Cupin domain-containing protein, from bacteria; this sequence may be one domain of it: MSQLKWTELTGSNGIMYANVRGDLTGKAPYEAFVLFPAGRDNPTHHHTQSLPTVVVQGTFYAVIDGKRTEYPAGSFYDLPAGLVHESGCVAGMNCLLFQYQSGGFDLVTK
Starting binder, a 75-residue minibinder and the first parent: SLYEKYLKALKLILYLLFGVDPEEYEFTDPVEENEKDIDDEEFEELLEALDIIIDFMRNSDKEVDENGVKYFKFQ

A model of the two together, with the target as the first chain:
Amino acid sequence: MSQLKWTELTGSNGIMYANVRGDLTGKAPYEAFVLFPAGRDNPTHHHTQSLPTVVVQGTFYAVIDGKRTEYPAGSFYDLPAGLVHESGCVAGMNCLLFQYQSGGFDLVTK
Amino acid sequence: SLYEKYLKALKLILYLLFGVDPEEYEFTDPVEENEKDIDDEEFEELLEALDIIIDFMRNSDKEVDENGVKYFKFQ
């Protein structure tokens, strides 16, 4: 019997998430896994809350003011609220993230 | 140590989600994401592992880069 349901994040073209506690798509506290296909990138965006992220598998990157930083498996990073960046999963291996927030997830492109 | 518990918890997560053997897995290895069913006991183990991870992140020293990003890099 499965307690973990993988769902495609609406409009993402292949990014999957699985809620552990709460619901990533809601507005309340949550803990969720996010799975990026290898090489899948996000466009420039920011979040309205800090987004603590543990990289469980793969290497995830962020670009801030043209500087690229990579976070290999085992890493943690927490982008402050409002920080505009690009991000994505480095090609070669899918990225499994664990993300947790006191409010809901968002991704703001403007 | 908290660091050793953290690493063990990460490997346990990969085992619970995808069946990856924690004794054979290295973090640079690709993983086949063959979803497995998780029963109630395994889900409780997953919750415990995630609580260890969150506790580690709450209590570990973090670096802060020039952009204000808090981080901990493996290696």

The structures and every verdict on binding below were computed, and none of it has been measured at the bench.

## Round 1: Leu10→Lys / Phe18→Met / Ile54→Val

The Leu10→Lys / Phe18→Met / Ile54→Val edit was predicted to compromise affinity for the target, so the parent, meaning the best design so far, stayed as it was. Leu10 and Phe18 sit on helix 1, Ile54 on helix 2. Lys10 still lay against the target's Val56, but Val54 kept only Phe98 and lost Glu31 and Tyr100. A likely reason is the charge placed beside a nonpolar valine, though the three edits can't be separated.

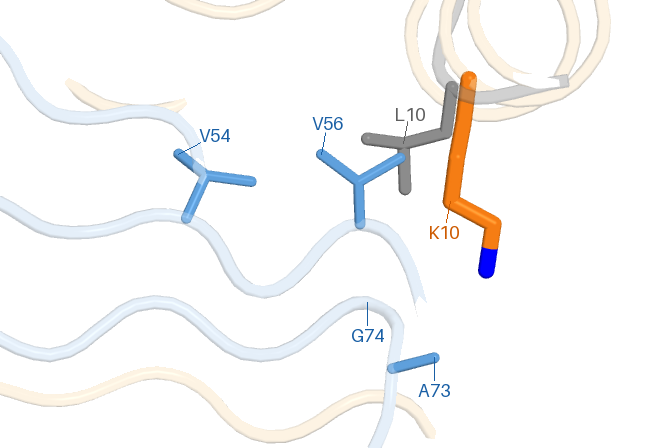
Leu10→Lys, with the old side chain in gray, the new one in orange and the target's Val54, Val56, Ala73 and Gly74 in blue. These views use one predicted model apiece and draw its polar contacts as dashes; the text goes by what most predictions agree on, which may be fewer bonds.

## Round 2: Glu35→Val / Asp51→Gln / Tyr71→Trp

When Glu35→Val / Asp51→Gln / Tyr71→Trp was introduced into the parent, predicted binding was left essentially unchanged, and the edits were not kept. In the loop before helix 2, Val35 still touched the target's Trp6. On strand 2, Trp71 stayed against the target's Tyr77, one aromatic ring replacing another. Gln51, on helix 2, lost the salt bridge that Asp51 had made with the target's Arg21. That bridge also sat near Glu31, a like charge, which may be why its loss cost so little.

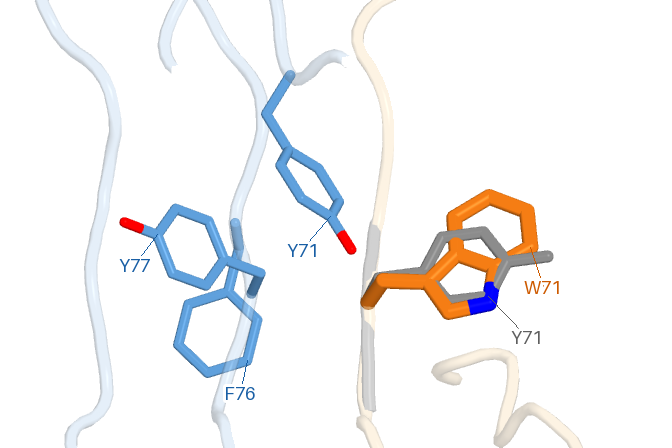
Tyr71→Trp beside the target's Tyr71, Phe76 and Tyr77.

## Round 3: Leu50→Phe / Asp51→Ser / Phe72→Tyr

Binding-wise, the Leu50→Phe / Asp51→Ser / Phe72→Tyr variant was predicted to be impaired, and the parent stood. Phe50, on helix 2, touched the same target residues as Leu50 had: Val20, Phe33 and Phe98. Tyr72 kept its backbone pairing with Phe76. Ser51 gave up the salt bridge to Arg21, but round 2 had lost that too without a predicted penalty. The larger ring at 50 may have fitted less well; the contacts alone don't settle it.

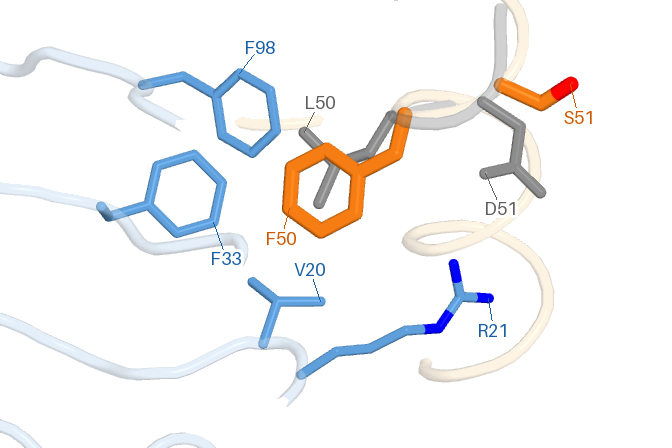
Leu50→Phe and Asp51→Ser, with the target's Val20, Arg21, Phe33 and Phe98.

## Round 4: Leu10→Ala / Phe18→Tyr

Once Leu10→Ala / Phe18→Tyr was introduced, the binder became a weaker one by prediction, and neither edit was carried forward. Both positions are on helix 1. Ala10 hardly reached the target's Val56, where Leu10 had rested, while Tyr18 gained contact with Gln57 and Leu96. The small alanine probably left part of the nonpolar surface uncovered, and the new tyrosine contacts did not make up for it.

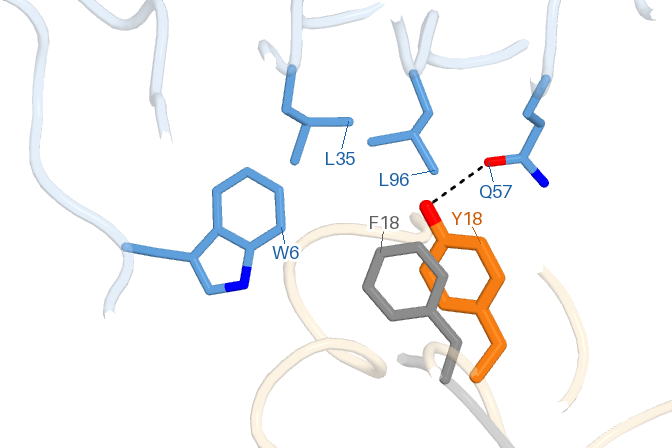
Phe18→Tyr, with the target's Trp6, Leu35, Gln57 and Leu96.

## Round 5: Leu46→Ile / Met57→Ile / Lys73→Arg

The Leu46→Ile / Met57→Ile / Lys73→Arg edit was predicted to compromise affinity for the target, leaving the parent in place. On helix 2, Ile46 lost Leu46's hold on the target's Leu4 and Phe33, and Ile57 kept Phe76 but not Val54. In the loop near the C-terminus, Arg73 exchanged a hydrogen bond to Glu70's backbone for one to Ala73's. The whole binder also shifted, and Tyr6 lost its contacts with Gly74. Lost nonpolar contact along helix 2 is a plausible cause.

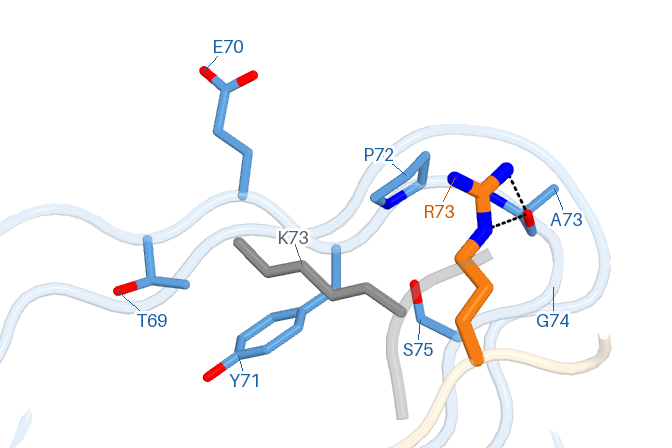
Lys73→Arg, with the target's Thr69, Glu70, Tyr71, Pro72, Ala73, Gly74 and Ser75.

## Round 6: Glu33→Val / Leu47→Asp / Lys73→Val

With Glu33→Val / Leu47→Asp / Lys73→Val in the parent, binding to the target was predicted to be about the same, so the parent did not change. Val33, in the loop before helix 2, lost Glu33's hydrogen bond to the target's Asn94 but lay against Trp6 and Leu35. On helix 2, Asp47 formed a salt bridge with Arg21, though close to the like-charged Glu31. Val73 still touched Tyr71. Gains and losses may simply have balanced.

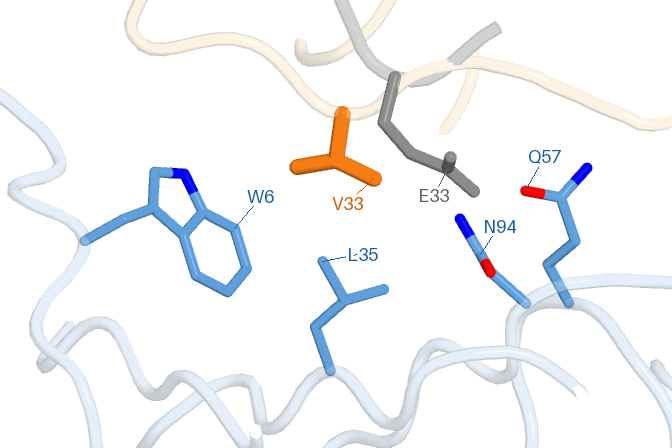
Glu33→Val, with the target's Trp6, Leu35, Gln57 and Asn94.

## Round 7: Asp37→Ser / Met57→Leu

Binding-wise, the Asp37→Ser / Met57→Leu variant was predicted to be unchanged, and the parent was retained. Position 37, in the loop leading into helix 2, made little contact before or after. Leu57, on helix 2, gave up the target's Val54, kept Phe76 and reached Tyr100. The binder's pose moved, with Phe43 now against Met1 and Ser2. One flexible nonpolar side chain replacing another of similar size may explain the small effect at 57.

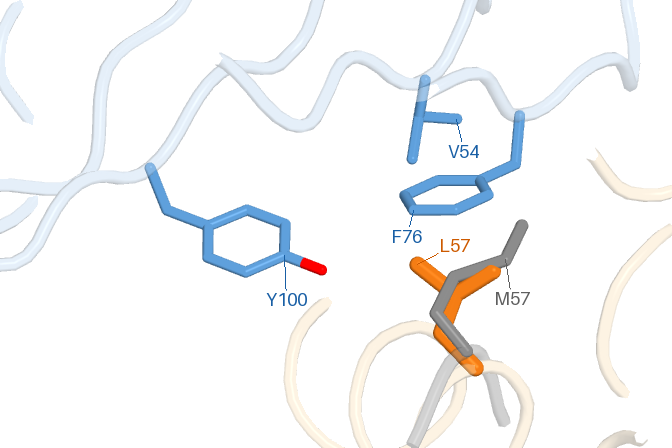
Met57→Leu, with the target's Val54, Phe76 and Tyr100.

## Round 8: Leu10→Ile / Tyr71→Ile

Once Leu10→Ile / Tyr71→Ile was introduced, the binder was predicted to be neither tighter nor weaker, and the edits were dropped. Ile10, on helix 1, kept its place against the target's Val56. Ile71, on strand 2, likewise stayed against Tyr77, without an aromatic ring. Both positions remained nonpolar, which probably accounts for the parity, even though Ile38 lost its contacts with Gln3 and Leu4.

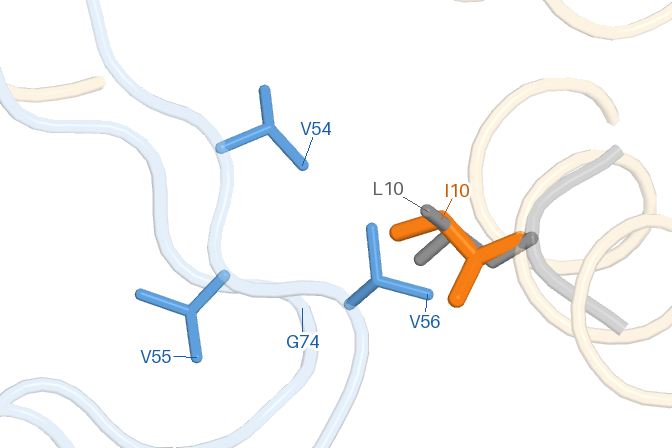
Leu10→Ile, with the target's Val54, Val55, Val56 and Gly74.

## Round 9: Asp29→Tyr / Phe43→Ser

The Asp29→Tyr / Phe43→Ser edit was predicted to spare affinity for the target, and the parent carried on unaltered. Tyr29, in the long loop after helix 1, made a backbone hydrogen bond to the target's Gln57, where Asp29 had hardly touched anything. At the start of helix 2, Ser43 gave up Phe43's contacts with Gln3 and Leu4 for a hydrogen bond to Met1's backbone. The new polar contacts may have offset the lost nonpolar ones.

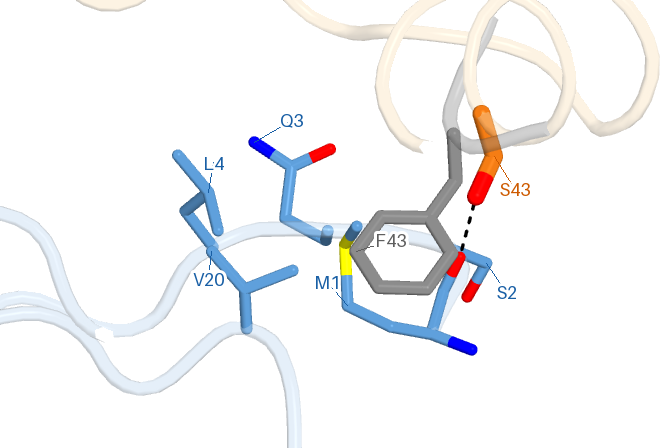
Phe43→Ser, with the target's Met1, Ser2, Gln3, Leu4 and Val20.

## Round 10: Val31→Ile / Leu47→Lys

When Val31→Ile / Leu47→Lys was introduced into the parent, binding to the target was predicted to improve. Both edits were kept, making this design the new parent. Ile31, in the loop before helix 2, still lay against the target's Gln57. Lys47, on helix 2, stayed beside Arg21 and added Val20, while Glu33 lost its contacts with Leu35 and Asn94. The contacts don't clearly explain the gain, since a lysine next to an arginine brings like charges together.

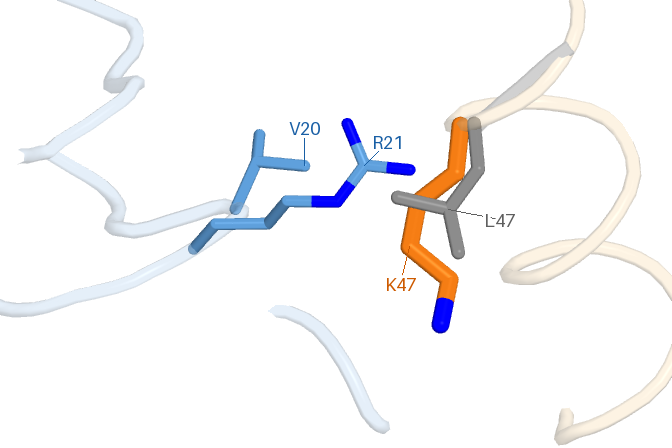
Leu47→Lys, with the target's Val20 and Arg21.

## Round 11: Asp29→Gln / Phe43→Lys

Binding-wise, the Asp29→Gln / Phe43→Lys variant was predicted to be impaired, and the parent from round 10 stayed. Gln29 lost the backbone hydrogen bond to the target's Gln57 that Asp29 made in this parent. Lys43 barely met Ser2, whereas Phe43 had covered Gln3 and Val20. Nearby, Ile38 lost its contacts with Ser2, Gln3 and Leu4. Replacing an aromatic ring with a charged chain probably weakened this end of helix 2, though position 29 changed as well.

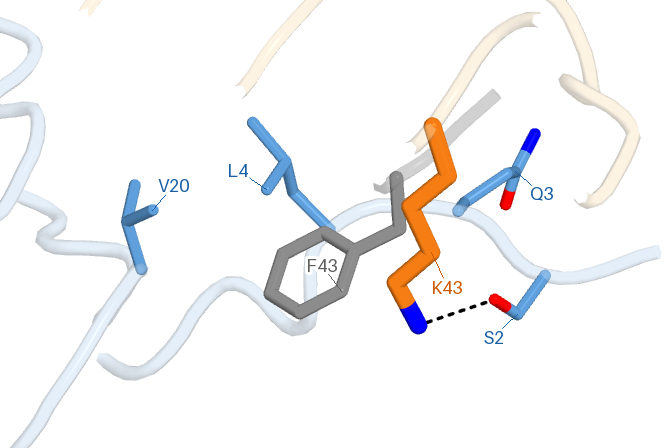
Phe43→Lys, with the target's Ser2, Gln3, Leu4 and Val20.

## Round 12: Asp40→Glu / Lys73→Arg

Once Asp40→Glu / Lys73→Arg was introduced, the binder became neither a tighter nor a weaker one in the predictions, and the parent was left alone. Glu40, early in helix 2, still touched the target's Gln3 but lost Asp40's hydrogen bond to it. Arg73 lost the hydrogen bond to Glu70's backbone and the contact with Tyr71. Both edits preserved charge, and neither set of lost contacts seems to have mattered much.

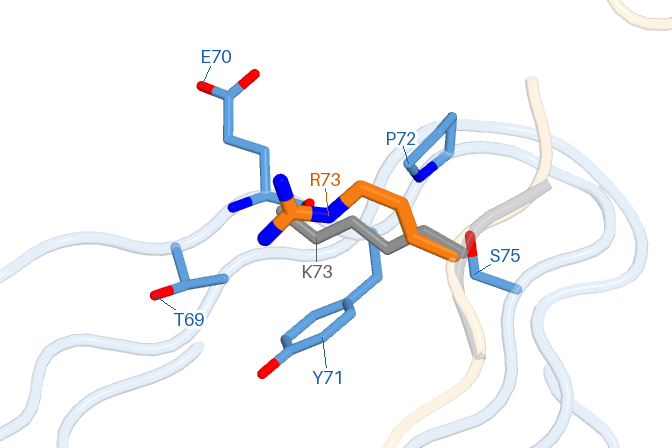
Lys73→Arg, with the target's Thr69, Glu70, Tyr71, Pro72 and Ser75.

## Round 13: Phe27→Leu / Leu46→Tyr / Ile54→Leu

The Phe27→Leu / Leu46→Tyr / Ile54→Leu edit was predicted to compromise affinity for the target, so nothing was carried forward. Position 27, in the loop after helix 1, had little contact either way. On helix 2, Leu54 kept all of Ile54's neighbors: the target's Glu31, Phe98 and Tyr100. Tyr46 held on to Phe33 but lost Leu4. The bulkier, more polar tyrosine may have suited that nonpolar spot poorly, though the edits came together.

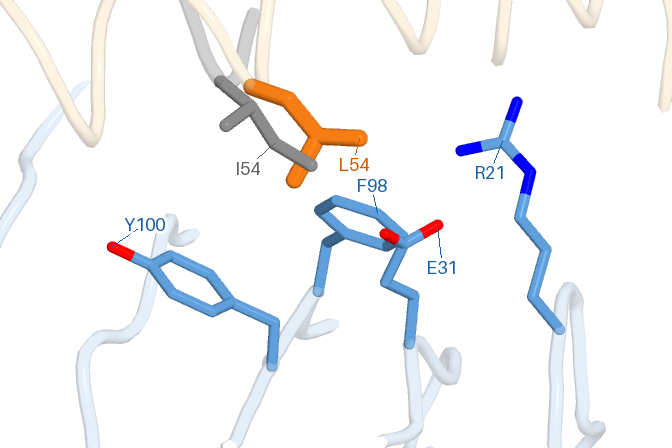
Ile54→Leu, with the target's Arg21, Glu31, Phe98 and Tyr100.

## Round 14: Ile38→Ser / Val69→Arg / Phe72→Met

With Ile38→Ser / Val69→Arg / Phe72→Met in the parent, binding was predicted to weaken, and the parent held its place. Ser38, just before helix 2, hydrogen-bonded to the target's Ser2 but lost the backbone pairing with Gln3 and the contact with Leu4. On strand 2, Arg69 kept Leu79 and gained hydrogen bonds to Thr69 and Tyr71, while Met72 kept its pairing with Phe76. The loss of nonpolar contact at 38 is one possible cause.

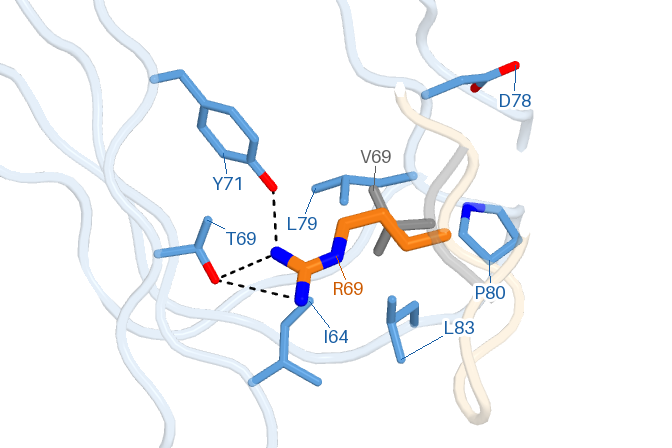
Val69→Arg, with the target's Ile64, Thr69, Tyr71, Asp78, Leu79, Pro80 and Leu83.

## Round 15: Thr28→Gly / Leu50→Ile / Tyr71→Gln

Binding-wise, the Thr28→Gly / Leu50→Ile / Tyr71→Gln variant was predicted to be improved. All three edits were kept, on top of Ile31 and Lys47, as the new parent. Gly28, in the loop after helix 1, made as little contact as Thr28. Ile50, on helix 2, kept the target's Val20, Phe33 and Phe98 and added Glu31. Gln71, on strand 2, stayed against Tyr77 and gained a hydrogen bond to Tyr71. That polar contact may have helped, but no single edit can be credited.

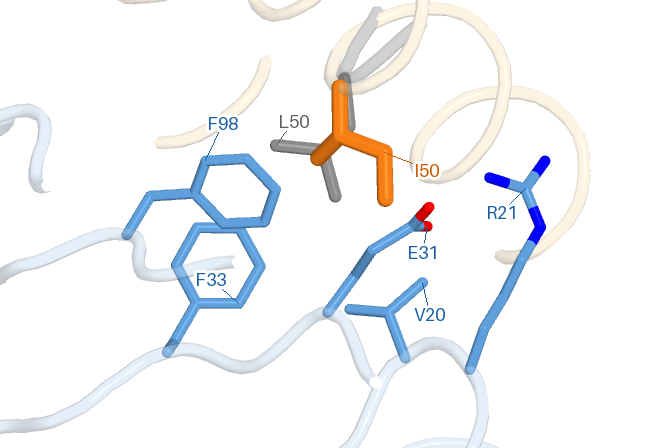
Leu50→Ile, with the target's Val20, Arg21, Glu31, Phe33 and Phe98.

## Round 16: Asp51→Arg / Lys70→Met

Once Asp51→Arg / Lys70→Met was introduced, the binder was predicted to be neither tighter nor weaker, and the round 15 parent remained. Arg51, on helix 2, swapped Asp51's salt bridge with the target's Arg21 for one with Glu31. Met70, on strand 2, kept the backbone pairing with Asp78 and added Phe76. With opposite charges side by side on the target, either sign at 51 can find a partner, which may explain the parity.

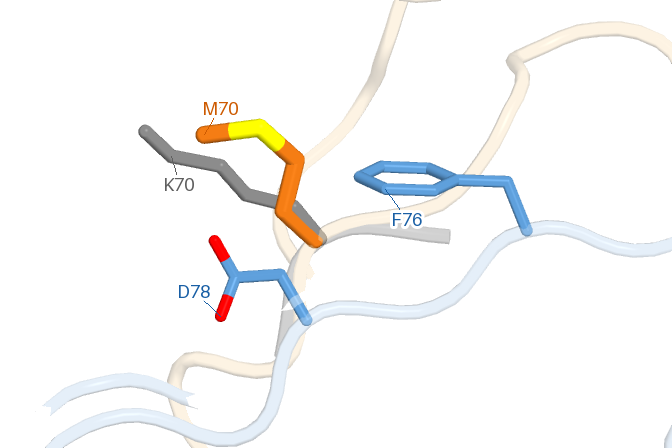
Lys70→Met, with the target's Phe76 and Asp78.

## Round 17: Ile50→Val / Asn67→Trp / Phe74→Asn

The Ile50→Val / Asn67→Trp / Phe74→Asn edit was predicted to boost affinity for the target, and all three changes went into the new parent. Val50 kept the target's Val20, Phe33 and Phe98, losing only Glu31. Trp67, in the turn before strand 2, held Ile64 and Leu83 and added Asp65 and Lys67. Asn74, near the C-terminus, lost Phe74's contacts with Ala73, Gly74 and Ser75. The broad tryptophan ring may have more than repaid that loss, though the edits were not tested apart.

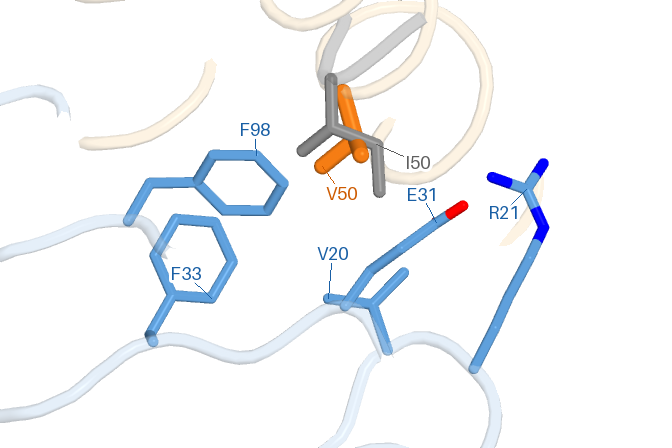
Ile50→Val, with the target's Val20, Arg21, Glu31, Phe33 and Phe98.

## Round 18: Tyr6→Met / Lys47→Arg / Phe72→Tyr

When Tyr6→Met / Lys47→Arg / Phe72→Tyr was introduced into the parent, binding to the target was predicted to weaken, and the round 17 design stayed. Met6, on helix 1, barely touched the target's Val54 and Gly74, and lost Tyr6's hydrogen bond to Gly74's backbone. Arg47 remained beside the like-charged Arg21. Tyr72 traded contact with Phe76's side chain for backbone pairing. Methionine has no hydroxyl to replace tyrosine's, a likely part of the cost.

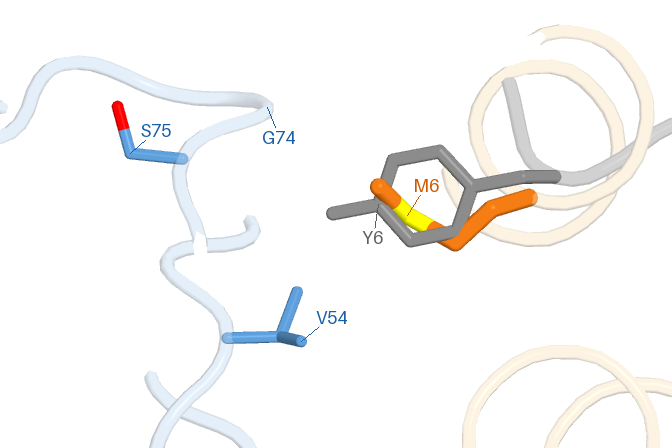
Tyr6→Met, with the target's Val54, Gly74 and Ser75.

## Round 19: Glu33→Tyr / Leu46→Thr / Lys62→Asp

Binding-wise, the Glu33→Tyr / Leu46→Thr / Lys62→Asp variant was predicted to be impaired, so the parent was not replaced. Tyr33 lost the hydrogen bond to the target's Asn94 but spread over Leu35, Gln57, Asn94 and Leu96. Thr46, on helix 2, kept Phe33 and lost Leu4. Asp62, on strand 1, nearly lost Phe76. The smaller, more polar threonine probably covered the nonpolar patch less well, though the other edits may have contributed.

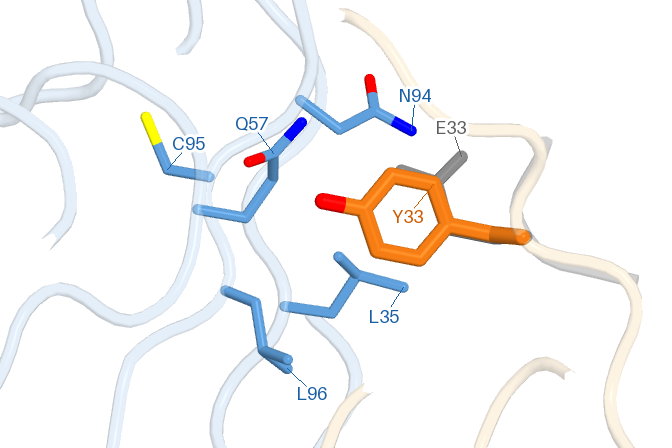
Glu33→Tyr, with the target's Leu35, Gln57, Asn94, Cys95 and Leu96.

## The final design

The round 17 design was the overall best, and it was predicted to bind far better than the start. It carries Val31→Ile, Leu47→Lys, Thr28→Gly, Leu50→Val, Tyr71→Gln, Asn67→Trp and Phe74→Asn.

Final sequence: SLYEKYLKALKLILYLLFGVDPEEYEFGDPIEENEKDIDDEEFEELKEAVDIIIDFMRNSDKEVDEWGVKQFKNQ

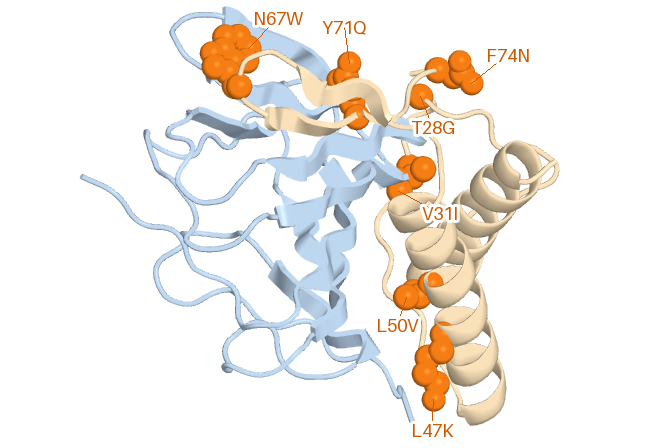
The whole final complex, with the target in pale blue, the binder in pale orange and the side chains that differ from the start as orange spheres.

## What this target wants from a binder

The predictions favor a nonpolar face on the binder's two helices, set against the target's Val20, Phe33, Val54, Val56, Phe98 and Tyr100. Position 10 wants a full-sized nonpolar side chain: isoleucine held level, while lysine and alanine appeared only in weaker variants, each time alongside a change at 18. Leucine is the safest choice at 46, since isoleucine, tyrosine and threonine all came with predicted losses, though never alone. At 50, isoleucine and then valine featured in improved designs, and phenylalanine in a weaker one. Isoleucine is best left at 54, and methionine or leucine suits 57.

Around the edges, the needs are more polar. Tyr6 is worth keeping for its hydrogen bond to Gly74's backbone. At 43, phenylalanine or serine looks acceptable and lysine doubtful. Lysine at 47 and glutamine at 71 both arrived with gains, but so did their companions. A wide aromatic ring at 67 looks promising on the same terms.

Some contacts seem expendable. The salt bridge from Asp51 to Arg21 could be lost or reversed without a predicted penalty, and Lys73 tolerated valine, and arginine in one of two trials. What to avoid is charge or lost bulk where the helices meet the target's nonpolar strands, and giving up Ile38's hold on Leu4 for a polar side chain.